The target is an MBL fold metallo-hydrolase from Pseudomonadota.

Target sequence: MSHRRGSPMQPNVHGIFHQPTGSVQYIIWDPASRACAIIDPVLDFDRGSATFSATSADELLRFVGRHELKVELIVDTHPHADHMSAAAYLSDRTGSPTAIGERVAIVQQMWRERYDLPELPVDGRQWHRLLRHGDTITIGSVDLAVAYAPGHTLASIILYNEDVAFVNDTVFLPDVGTARADFPGGSAEELWQTISAIVALPKQVRLMVGHDYPPQGRTAAWECSIDEQRENIHLAGRSAVDFVAWRQSRDATLPLPDLMLLALQVNLNGGRPPLKALDGRRFLKVPVDYTHL

Starting binder sequence: MEETKEEAVREAAEEGFKLIEKERKKGGKNIEEKEKRFLEFLERIKELSLSSKLFTPKFLKRMVLRRIRAFFLSEGFDVLEEDFKLKR

Binding has not been measured; all structures and outcomes here are computed predictions.

Changing binder arginine 67 to alanine and leucine 73 to methionine is predicted to leave a weaker binder. In the starting design, the initial baseline, both lie in helix 3: Arg67 forms a salt bridge with target Glu162, and Leu73 rests against target Gly6. The variant cannot be placed reliably on the target. Losing the charge pair is a plausible cause, though the replacements are not separated.

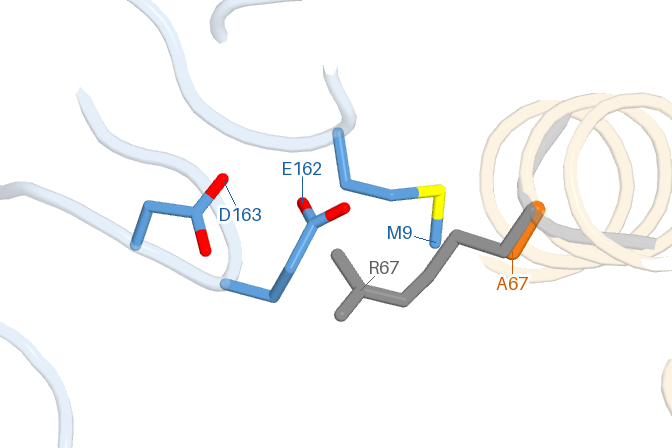
Arginine 67 (gray) to alanine (orange), overlaid on the baseline pose, with target Met9, Glu162 and Asp163 in blue. The close-ups each come from a single predicted structure, whose polar contacts are dashed; the discussion ignores those that don't recur across predictions.

On the predictions, leucine 54 to tryptophan with arginine 66 to serine is a loss for binding. The binder's loop residue Leu54 lies against target Tyr160, Ala197 and Leu201, with a backbone hydrogen bond to the tyrosine, while Arg66 pairs with target Asp143 and Glu162. No dependable complex emerges. The indole may be too bulky for this patch, and serine cannot supply salt bridges.

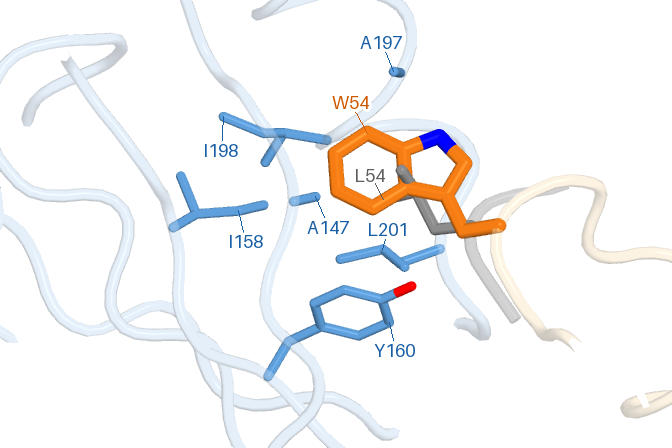
Leucine 54 to tryptophan, with target Tyr160, Ala197 and Leu201.

The computed outcome of phenylalanine 55 to alanine with methionine 63 to histidine is a loss of binding. The binder's Phe55 covers target Tyr160, Asn161, Leu201 and Pro202, and its Met63 leans on target Glu162. The variant's placement is uncertain, perhaps because a methyl group buries so much less surface than a ring, although histidine may also contribute.

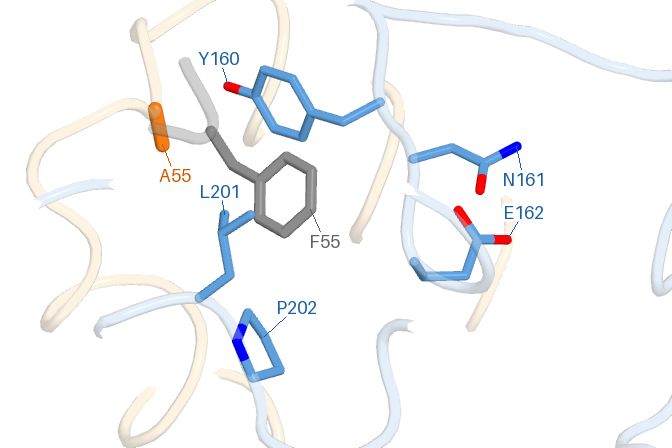
Phenylalanine 55 to alanine, with target Tyr160, Asn161, Leu201 and Pro202.

The variant combining leucine 48 to asparagine and arginine 67 to tyrosine loses predicted affinity. Leu48, in binder helix 2, contacts target Glu162 and Pro202 in the baseline. Asparagine offers less nonpolar surface, and tyrosine lacks the charge to pair with that glutamate. Either could explain why no clear binding mode appears.

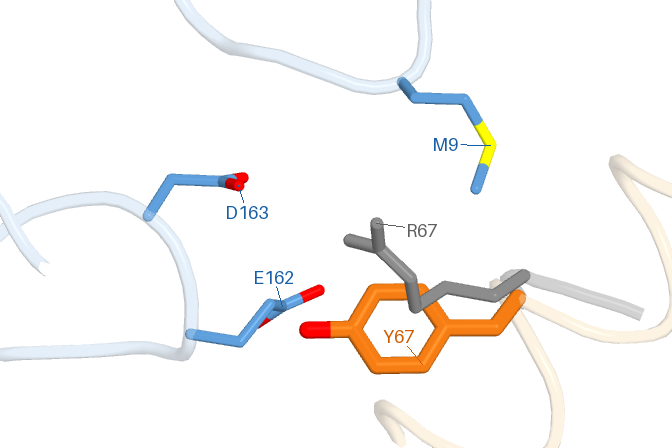
Arginine 67 to tyrosine, overlaid on the baseline pose, with target Met9, Glu162 and Asp163.

With phenylalanine 41 to leucine and serine 49 to glycine, modelled binding strength is higher than for the baseline. Neither original residue holds a steady contact. Now Leu41, in helix 2, meets target Met9, and the loop residue Gly49 grazes target Pro202 and Gln204. Meanwhile binder Leu48 leaves target Pro202, and binder Phe59 leaves target Leu144. The new packing or glycine's backbone freedom may account for the gain. Both replacements enter the baseline.

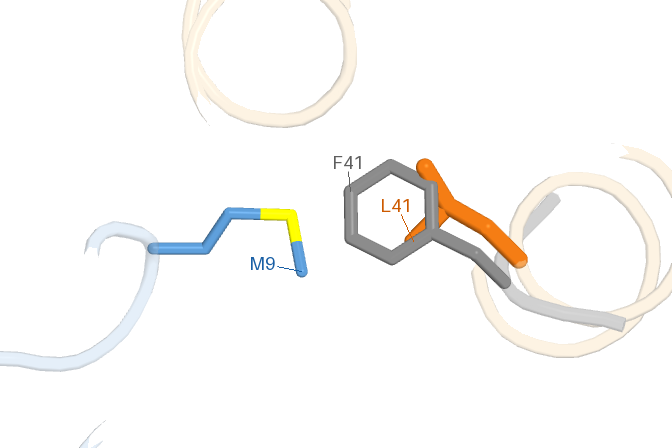
Phenylalanine 41 to leucine, with the earlier binder overlaid on the new pose beside target Met9.

Changing glutamate 75 to aspartate is expected to weaken the binder. Glu75, in helix 3, has no persistent target contact, and the variant has no reliable pose, so contacts do not explain the loss. The charge is preserved, but aspartate's lower helix propensity may matter.

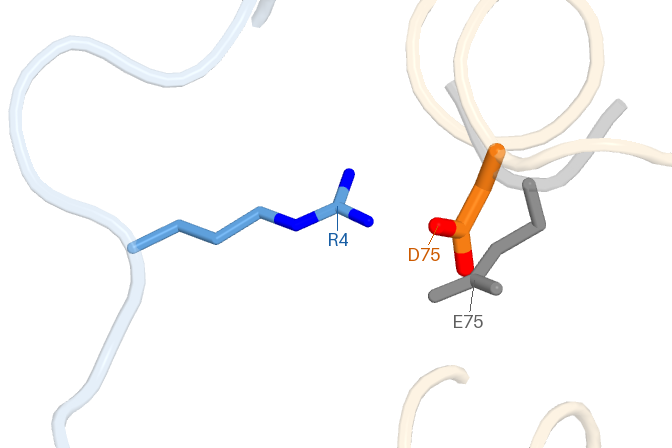
Glutamate 75 to aspartate, overlaid on the baseline pose, with target Arg4.

As modelled, leucine 60 to isoleucine is a gain for binding. Neither isomer at this helix 3 position steadily touches the target. Elsewhere, binder Gly49 gains a backbone hydrogen bond to target Gln204, while binder Leu41 parts from target Met9. The effect is presumably indirect, perhaps through packing within the binder. Ile60 is carried forward.

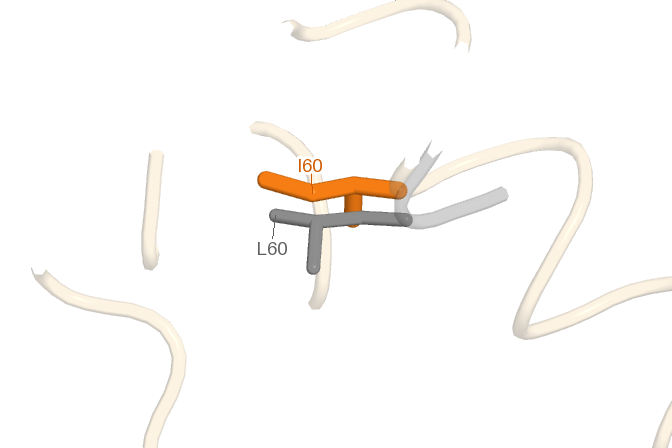
Leucine 60 to isoleucine, with no target residue near enough to draw.

The predicted outcome of leucine 48 to serine with leucine 50 to asparagine is a large loss of binding. In the baseline, Leu48 rests on target Gln204, and the loop residue Leu50 brushes target Glu162 and Pro202. With both made polar, the complex is poorly defined, suggesting that one or both leucines support this edge of the interface.

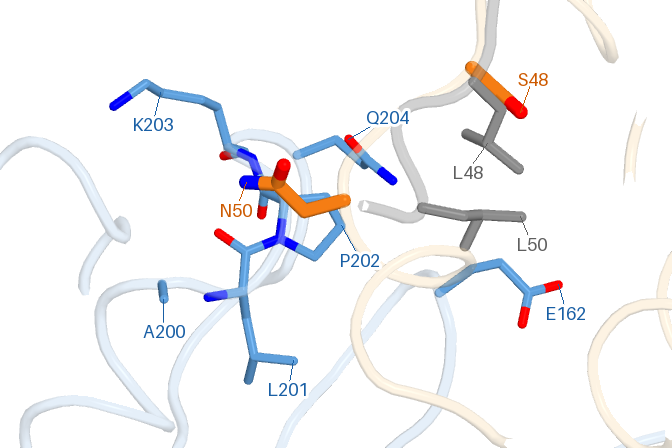
Leucine 48 to serine and leucine 50 to asparagine, overlaid on the baseline pose, with target Glu162, Pro202 and Gln204.

The variant carrying leucine 48 to isoleucine and arginine 67 to asparagine loses much of its computed affinity. Binder Arg67 by now lies against target Pro8 and forms salt bridges with target Glu162 and Asp163, which short, neutral asparagine cannot reproduce. Isoleucine's branching may also disturb the fit at target Gln204, but there is no trustworthy pose to distinguish these possibilities.

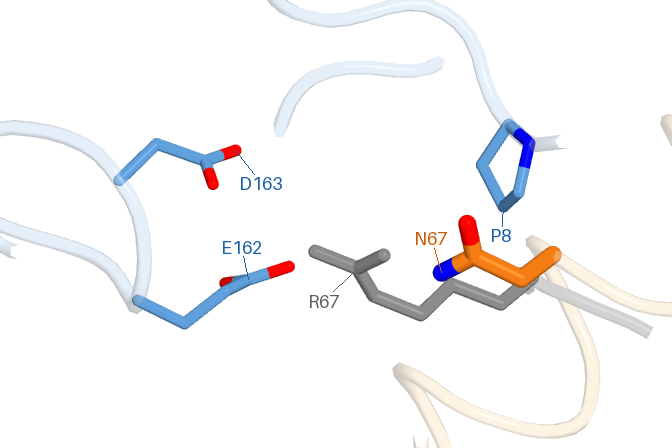
Arginine 67 to asparagine, overlaid on the baseline pose, with target Pro8, Glu162 and Asp163.

For serine 52 to asparagine with phenylalanine 55 to leucine, predicted binding strength falls far below the baseline. Both original loop residues touch target Leu201, and Phe55 also spans target Tyr160, Asn161, Glu162 and Pro202. The new contacts cannot be established. Leucine may be an inadequate substitute for a flat ring, or asparagine may crowd the space serine occupies.

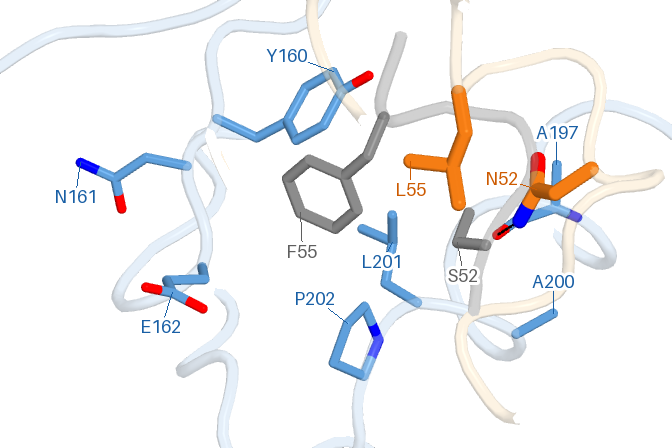
Phenylalanine 55 to leucine and serine 52 to asparagine, with target Tyr160, Leu201 and Pro202.

Changing lysine 85 to proline and lysine 87 to aspartate is predicted to make a stronger binder. These positions in the C-terminal tail make no steady target contact before or after. Binder Phe59 picks up a contact with target Thr136, while binder Gly49 loses its hydrogen bond to target Gln204. A stiffer or less positive tail might help, but the contacts give no clear explanation. Both replacements are kept.

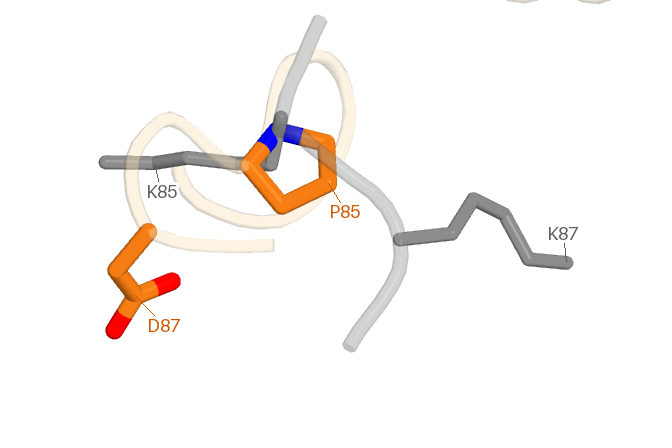
Lysine 85 to proline and lysine 87 to aspartate, with no target residue close enough to show.

Judged by prediction, leucine 54 to phenylalanine with phenylalanine 59 to glutamate is a heavy loss for binding. Phe59, in binder helix 3, lies across target strand residues Thr136, Asp143, Leu144 and Ala145 and reaches target Asn161. Glutamate would remove that ring and put negative charge near the aspartate, while phenylalanine may fit poorly in leucine's place beside target Tyr160. The variant finds no convincing position.

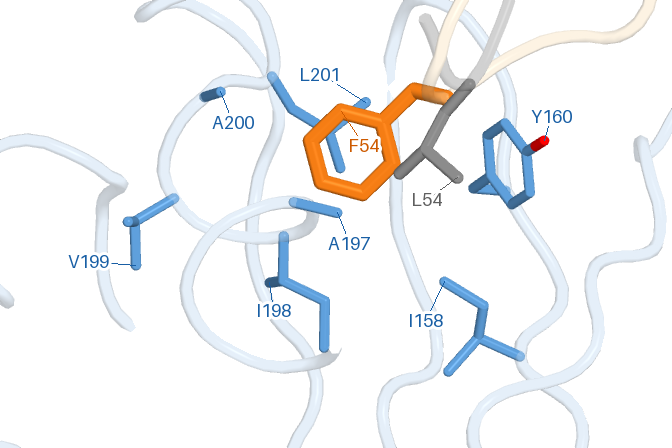
Leucine 54 to phenylalanine, overlaid on the baseline pose, with target Tyr160, Ala197 and Leu201.

The modelled outcome of methionine 63 to isoleucine with phenylalanine 72 to methionine is a gain in binding. Within helix 3, Ile63 preserves the contact with target Glu162, and position 72 remains without a steady target partner. Binder Arg62 now leans on target Thr136, while binder Arg37 loses contact with target Arg5. The less flexible isoleucine may steady the interface, though neither replacement can take sole credit. Both join the baseline.

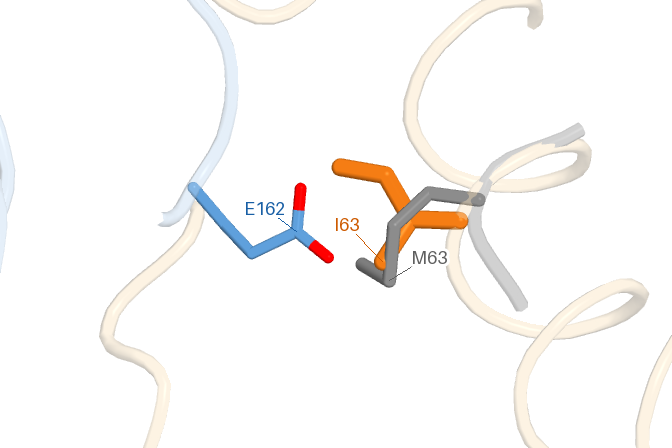
Methionine 63 to isoleucine, with target Glu162.

The variant with phenylalanine 59 to methionine and arginine 66 to alanine loses predicted affinity sharply. Binder Arg66 in the baseline hydrogen-bonds to the backbone of target Ser141 and pairs with target Asp143. An alanine side chain can do neither, and flexible methionine may cover the target's strands less well than a ring. The resulting complex is too uncertain to interpret.

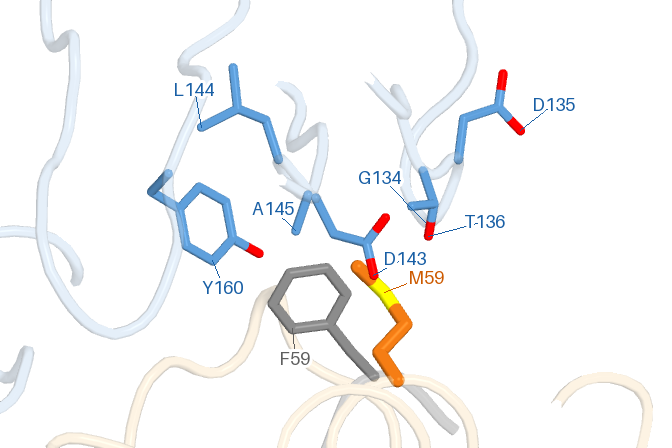
Phenylalanine 59 to methionine, overlaid on the baseline pose, with target Thr136, Asp143, Leu144 and Ala145.

With arginine 62 to tyrosine and serine 74 to glutamate, expected binding strength is far lower than for the baseline. Binder Arg62 hydrogen-bonds to target Thr138 and forms a salt bridge with target Asp143, whereas Ser74, further along helix 3, only skims target Arg5 and Gly6. Losing the arginine's interactions seems the likelier cause, but the variant has no dependable pose and the glutamate may share responsibility.

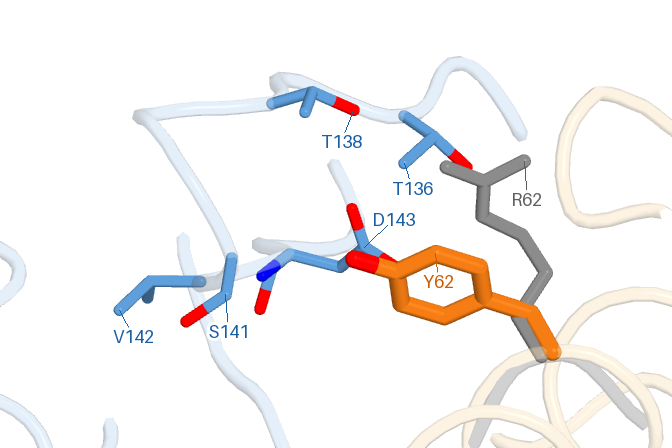
Arginine 62 to tyrosine, overlaid on the baseline pose, with target Thr136, Thr138 and Asp143.

The best design carries Leu41, Gly49, Ile60, Ile63, Met72, Pro85 and Asp87. Its interface is modelled with confidence, and it is predicted to bind far better than the start.

Final binder sequence: MEETKEEAVREAAEEGFKLIEKERKKGGKNIEEKEKRFLELLERIKELGLSSKLFTPKFIKRIVLRRIRAFMLSEGFDVLEEDFPLDR

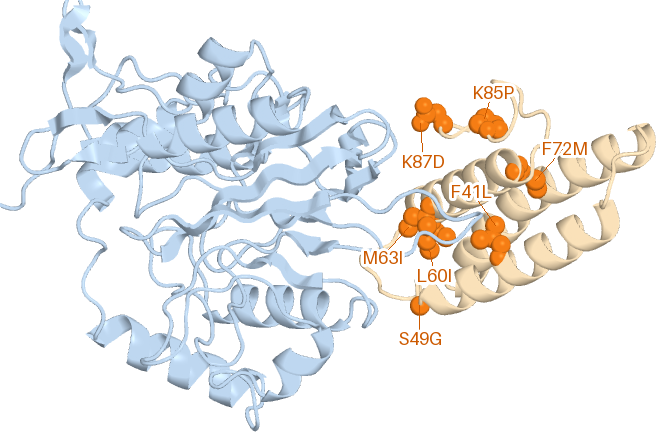
The final complex, with the target pale blue, the binder pale orange and side chains differing from the start as orange spheres.

The predictions favor a binder that combines nonpolar packing with positive charge. In the binder's loop, leucine at 54 and phenylalanine at 55 cover the patch around target Tyr160 and Leu201, with a small serine at 52 alongside. Binder Phe59 extends this cover across the target's strands, and binder Leu48 makes a backbone hydrogen bond to target Gln204. Along helix 3, arginines at 62 and 66 pair with target Asp143, and arginine at 67 with target Glu162 and Asp163, while an aliphatic side chain at 63 rests against that glutamate.

Variants that remove these arginines, replace either interface phenylalanine, enlarge Leu54 or make Leu48 polar are disfavored, although each such replacement is seen only alongside another. Aspartate at binder position 75 is disfavored on its own. The predicted gains come from keeping the central rings and charges while adjusting the positions around and beyond them.